The target was a bacterial proteic killer suppression protein: MIKSFRDRRTAAIARGTPSRKLPRDIQRTALKKLRQLEAATNLDDLRIPPGNRLEALRGNREGQHSIRINSQWRICFRFHDGDAHDVEIVDYH

The starting binder was a 115-residue nanobody (VHH): QLQLVESGGGLVQAGGSMRLSCAASRNIDGIIMGWHRQAPGKQRELVARIYRDIPAYADSVKGRFTISRDNTKNTVYLQMNSLKVEDTAVYYCAAGWLMGTPAYWGQGTQVTVSS

The site joined the target's N-terminal segment to helical surfaces around Ala14 and Glu38. From the binder, Ile32 in CDR1 rested on Glu38 and Ala39, and Tyr51 in CDR2 on Gln36 and Ala39. In CDR3, Leu98 and Met99 covered the region around target Phe5, while the backbones of Met99 and Gly100 hydrogen-bonded to Glu38. Numbering is sequential along each chain, not by an antibody scheme. All structures and binding effects described here were computed, and none was measured.

## Round 1: Gly96

The binder replacement p.Gly96Arg gave a predicted loss and was dropped. This CDR3 glycine had no steady target contact, yet with arginine the complex could not be modelled confidently. The contacts did not explain this, though a large side chain may have disturbed the loop.

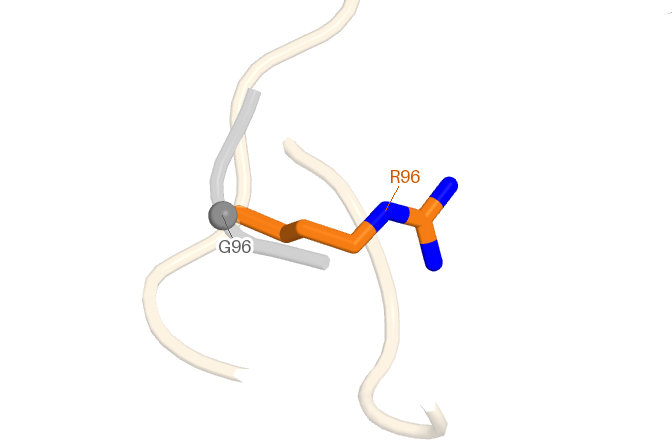
Close-up of p.Gly96Arg laid onto the earlier pose, with the old residue gray and the new orange; target residues, blue elsewhere, are too distant to appear. In every panel, a dashed line is a polar contact in that particular model; some don't hold up in repeat predictions, and the text doesn't count them.

## Round 2: Tyr51

A predicted gain followed p.Tyr51Phe, which entered the running best. Phenylalanine kept tyrosine's packing against target Gln36 and Ala39 and added Arg35. Removing the hydroxyl may have let the ring settle more closely against the nonpolar parts of this helix.

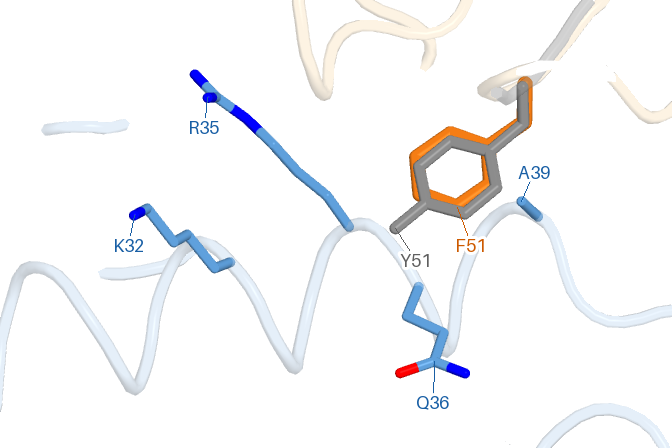
The p.Tyr51Phe replacement beside target Lys32, Arg35, Gln36 and Ala39.

## Round 3: Trp97

With p.Trp97Lys came a large predicted loss, so tryptophan stayed. It had only grazed target Glu38, but the lysine variant had no reliable pose, despite offering a complementary charge. The aromatic ring may have mattered mainly as support for CDR3.

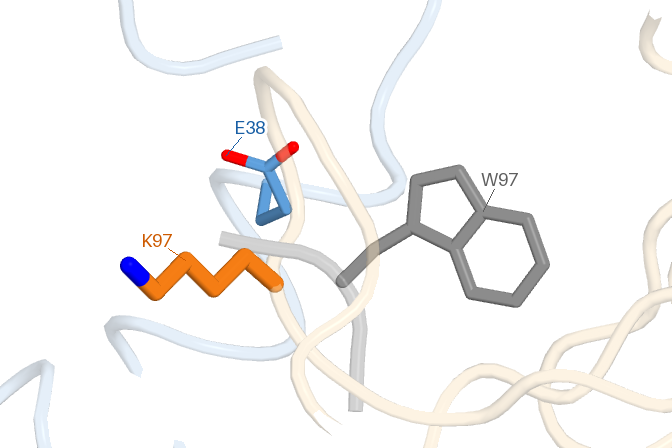
The p.Trp97Lys variant laid onto the earlier pose, near target Glu38.

## Round 4: Ile31

The replacement p.Ile31Leu produced a large predicted loss and was discarded. Isoleucine had made marginal contact with target Arg35, and leucine left the binder's placement uncertain. So little contact could hardly explain the result; isoleucine's branching near the backbone perhaps helped to shape CDR1.

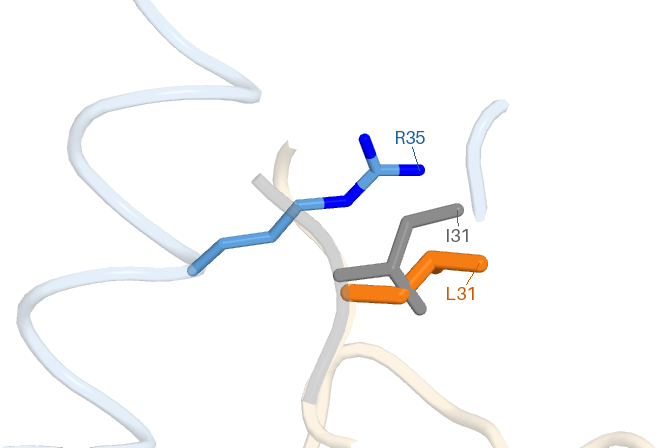
The p.Ile31Leu variant superimposed on the earlier pose, beside target Arg35.

## Round 5: Gly30

Introducing p.Gly30Asp yielded a predicted gain, and Asp30 joined Phe51 in the running best. Glycine had merely brushed target Arg35. Aspartate packed against target Lys32, formed a salt bridge with it, and made a backbone hydrogen bond to Arg35. Its negative charge plausibly suited this basic stretch of helix.

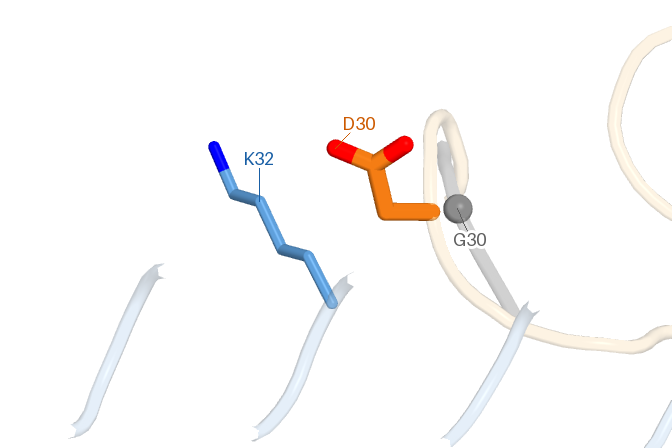
The p.Gly30Asp replacement with target Lys32.

## Round 6: Ile32

A large predicted loss ruled out p.Ile32Tyr. Binder Ile32 had lain against target Glu38 and Ala39, whereas tyrosine gave no dependable model of the complex. A position so close to the helix probably lacked room for the longer, rigid side chain.

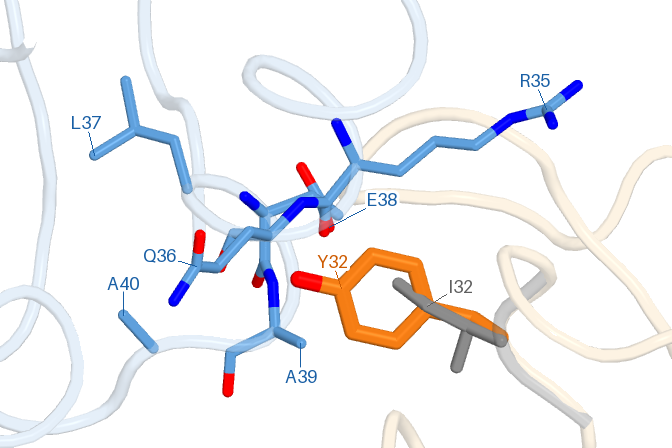
The p.Ile32Tyr variant laid onto the earlier pose, with target Arg35 through Ala40.

## Round 7: Asp30

For p.Asp30Thr the outcome was a predicted loss, and aspartate was retained. Threonine preserved the packing on target Lys32 and the backbone hydrogen bond to Arg35 but, being neutral, lost the salt bridge. This suggested that the charge pair itself contributed to aspartate's advantage.

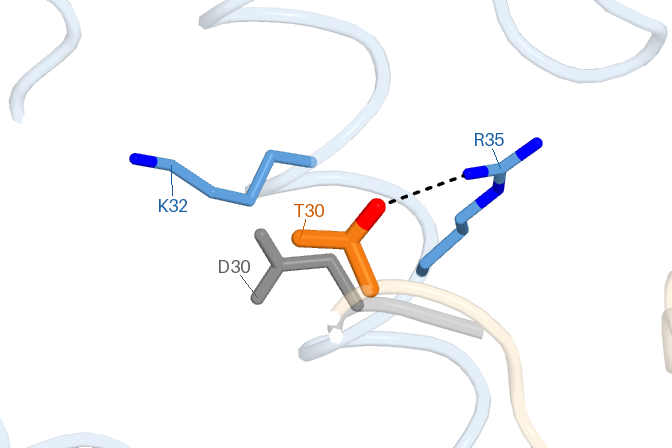
The p.Asp30Thr replacement beside target Lys32 and Arg35.

## Round 8: Trp97

Predicted binding was essentially unchanged by p.Trp97Tyr, and the running best kept tryptophan. Either ring touched target Glu38 only lightly. Set beside the lysine result, this suggested that an aromatic side chain was useful here, although it did not have to be an indole.

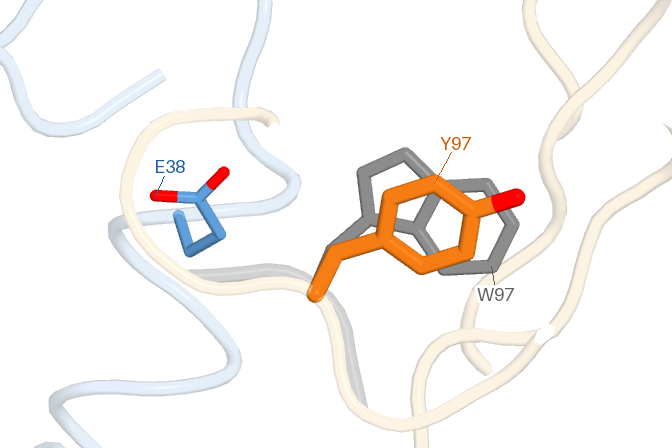
The p.Trp97Tyr replacement near target Glu38.

## Round 9: Phe51

The replacement p.Phe51Glu incurred a large predicted loss and was rejected. Phenylalanine had covered target Arg35, Gln36 and Ala39; with glutamate, no convincing arrangement emerged. Burying a carboxylate on this patch probably cost more in lost hydration than the nearby arginine could repay.

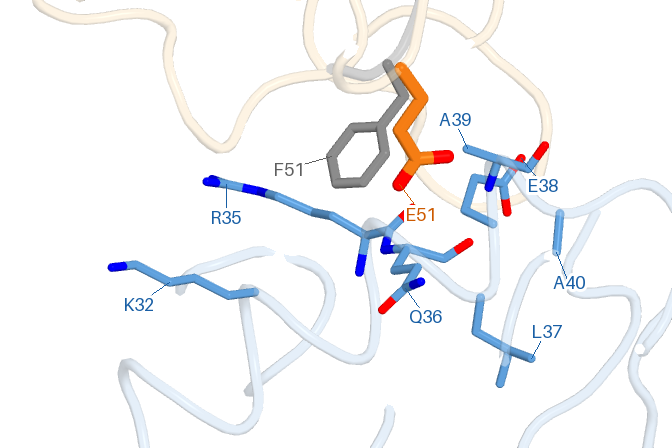
The p.Phe51Glu variant overlaid on the earlier pose, with target Lys32 and Arg35 through Ala40.

## Round 10: Met99

Methionine stayed in place after p.Met99His brought a large predicted loss. It had packed against target Ile2, Lys3 and Phe5 while its backbone bonded to Glu38. The histidine variant could not be placed reliably, perhaps because a rigid, polar ring was a poor substitute for a flexible, nonpolar chain.

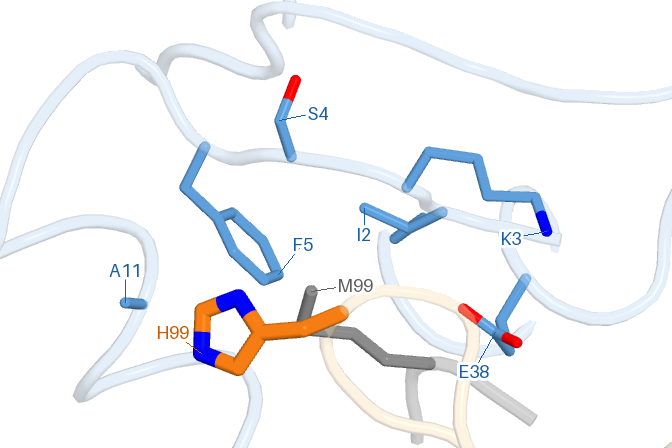
The p.Met99His replacement among target Ile2 through Phe5, Ala11 and Glu38.

## Round 11: Met99

The variant p.Met99Ser also showed a large predicted loss and was set aside. Its bound pose was uncertain. Short, polar serine presumably could not reproduce methionine's packing across target Ile2, Lys3 and Phe5, so a smaller residue appeared to be no remedy.

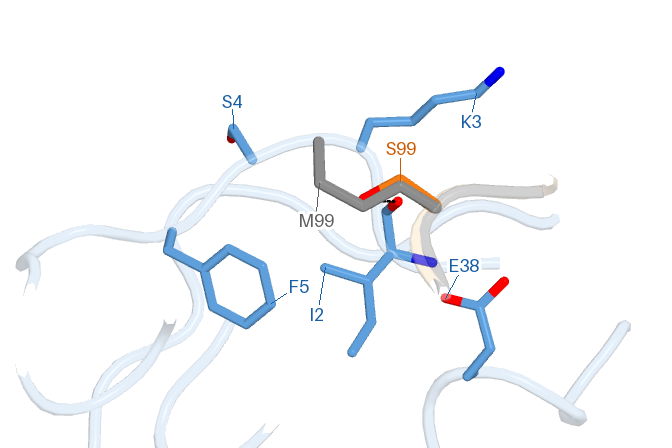
The p.Met99Ser replacement with target Ile2 through Phe5 and Glu38.

## Round 12: Pro55

A large predicted gain accompanied p.Pro55Lys, which was carried forward with Asp30 and Phe51. Neither proline nor lysine made steady contact with the target, but the neighbouring binder residue Ile54 now packed against target Ala39. Releasing proline's backbone constraint may have allowed CDR2 to shift. No other variant separated that possibility from an effect of lysine itself.

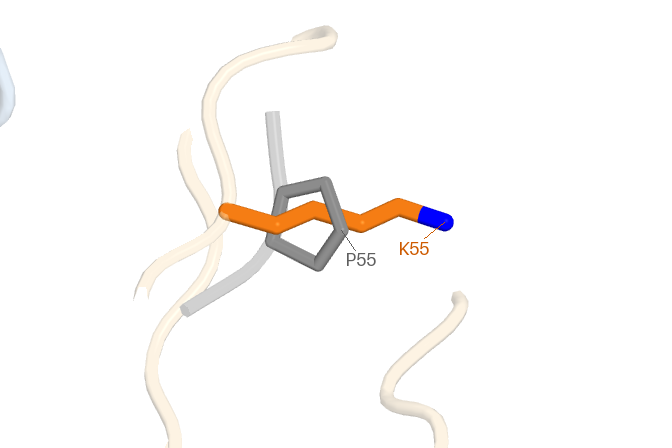
The p.Pro55Lys replacement, with no target residue near enough to be drawn.

## Round 13: Leu98

Making p.Leu98Asp led to a large predicted loss, leaving the running best intact. Leucine had nestled against target Phe5, Ala14 and Arg15, and the aspartate variant lacked a trustworthy pose. Despite the arginine's charge, this patch seemed to call for hydrophobic packing.

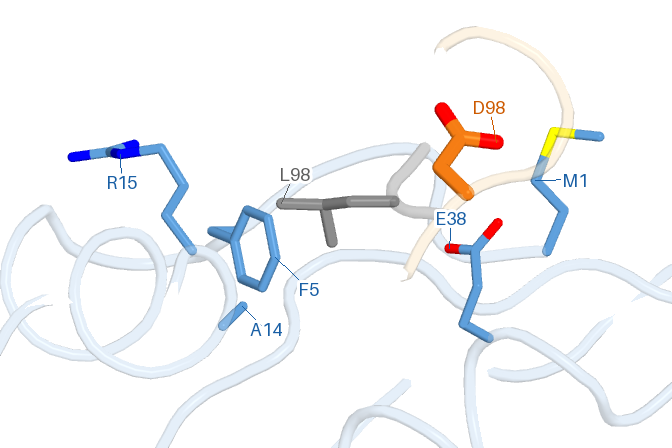
The p.Leu98Asp variant laid onto the earlier pose, with target Met1, Phe5, Ala14, Arg15 and Glu38.

## Round 14: Phe51

Neither a clear predicted gain nor a loss came from p.Phe51Leu, so phenylalanine remained. Leucine likewise packed on target Arg35, Gln36 and Ala39, although elsewhere binder Leu98 lost its contact with target Phe5. Nonpolar bulk appeared to matter more than aromaticity at position 51.

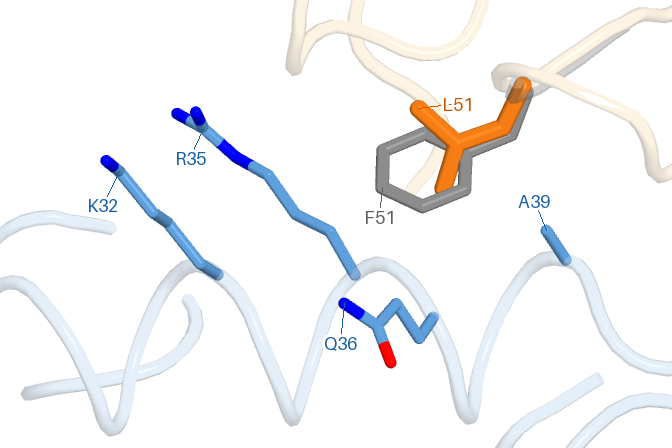
The p.Phe51Leu replacement beside target Lys32, Arg35, Gln36 and Ala39.

## Round 15: Met99

The replacement p.Met99Phe resulted in a large predicted loss and was not kept. Phenylalanine retained the packing on target Ile2, Lys3 and Phe5 and the backbone hydrogen bond to Glu38, so the contacts offered no explanation. Together with histidine and serine, it suggested that methionine's slender, flexible shape mattered alongside its hydrophobicity.

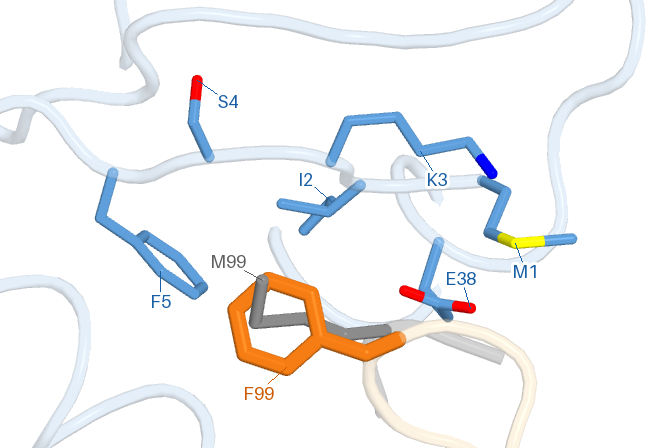
The p.Met99Phe replacement among target Met1 through Phe5 and Glu38.

## Round 16: Trp97

Repeated on a running best that now carried Asp30 and Lys55, p.Trp97Lys again gave a large predicted loss and was dropped. Tryptophan's glancing contact with target Glu38 once more gave way to an uncertain pose. The gains in the other loops apparently could not compensate for removing the ring.

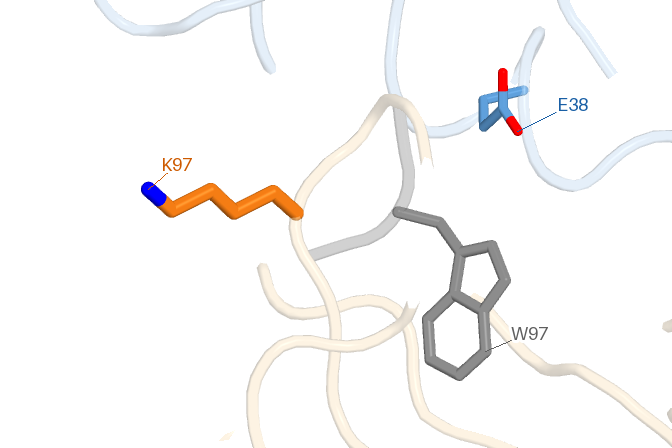
The p.Trp97Lys replacement near target Glu38.

## The best design and the target's preferences

The best design overall was p.Gly30Asp/p.Tyr51Phe/p.Pro55Lys, with a confidently modelled interface and a large predicted gain over the start: QLQLVESGGGLVQAGGSMRLSCAASRNIDDIIMGWHRQAPGKQRELVARIFRDIKAYADSVKGRFTISRDNTKNTVYLQMNSLKVEDTAVYYCAAGWLMGTPAYWGQGTQVTVSS

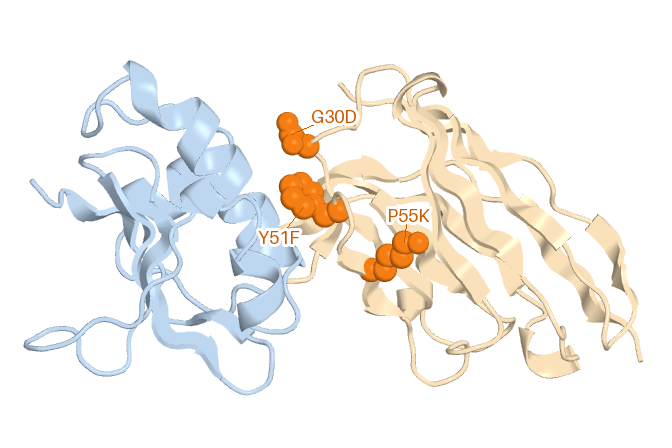
The whole final complex, with the target pale blue, the binder pale orange and the side chains that differ from the start as orange spheres.

Target Glu38 lay at the heart of this interface. It received backbone hydrogen bonds from binder Met99 and Gly100, while binder Arg49 formed a salt bridge with it and a hydrogen bond to its backbone. Nearby, binder Ile54 rested on target Ala39 and Asp45. Arg49, Ile54 and Gly100 were never varied, so their importance remained untested.

Along the target helix from Lys32 to Ala39, the predictions favored a binder with negatively charged aspartate at position 30, compact isoleucine at 32, and nonpolar phenylalanine or leucine at 51. Around target Phe5, they favored leucine at 98 and methionine at 99. Among binder positions with little or no direct contact, they preferred isoleucine at 31, lysine over proline at 55, glycine at 96 and an aromatic ring at 97.

The predictions argued against acidic residues at the packing positions 51 and 98, arginine at 96, lysine at 97 and a bulky tyrosine at 32. They also disfavored polar substitutes for Met99, and even the seemingly mild choices of phenylalanine there or leucine at 31.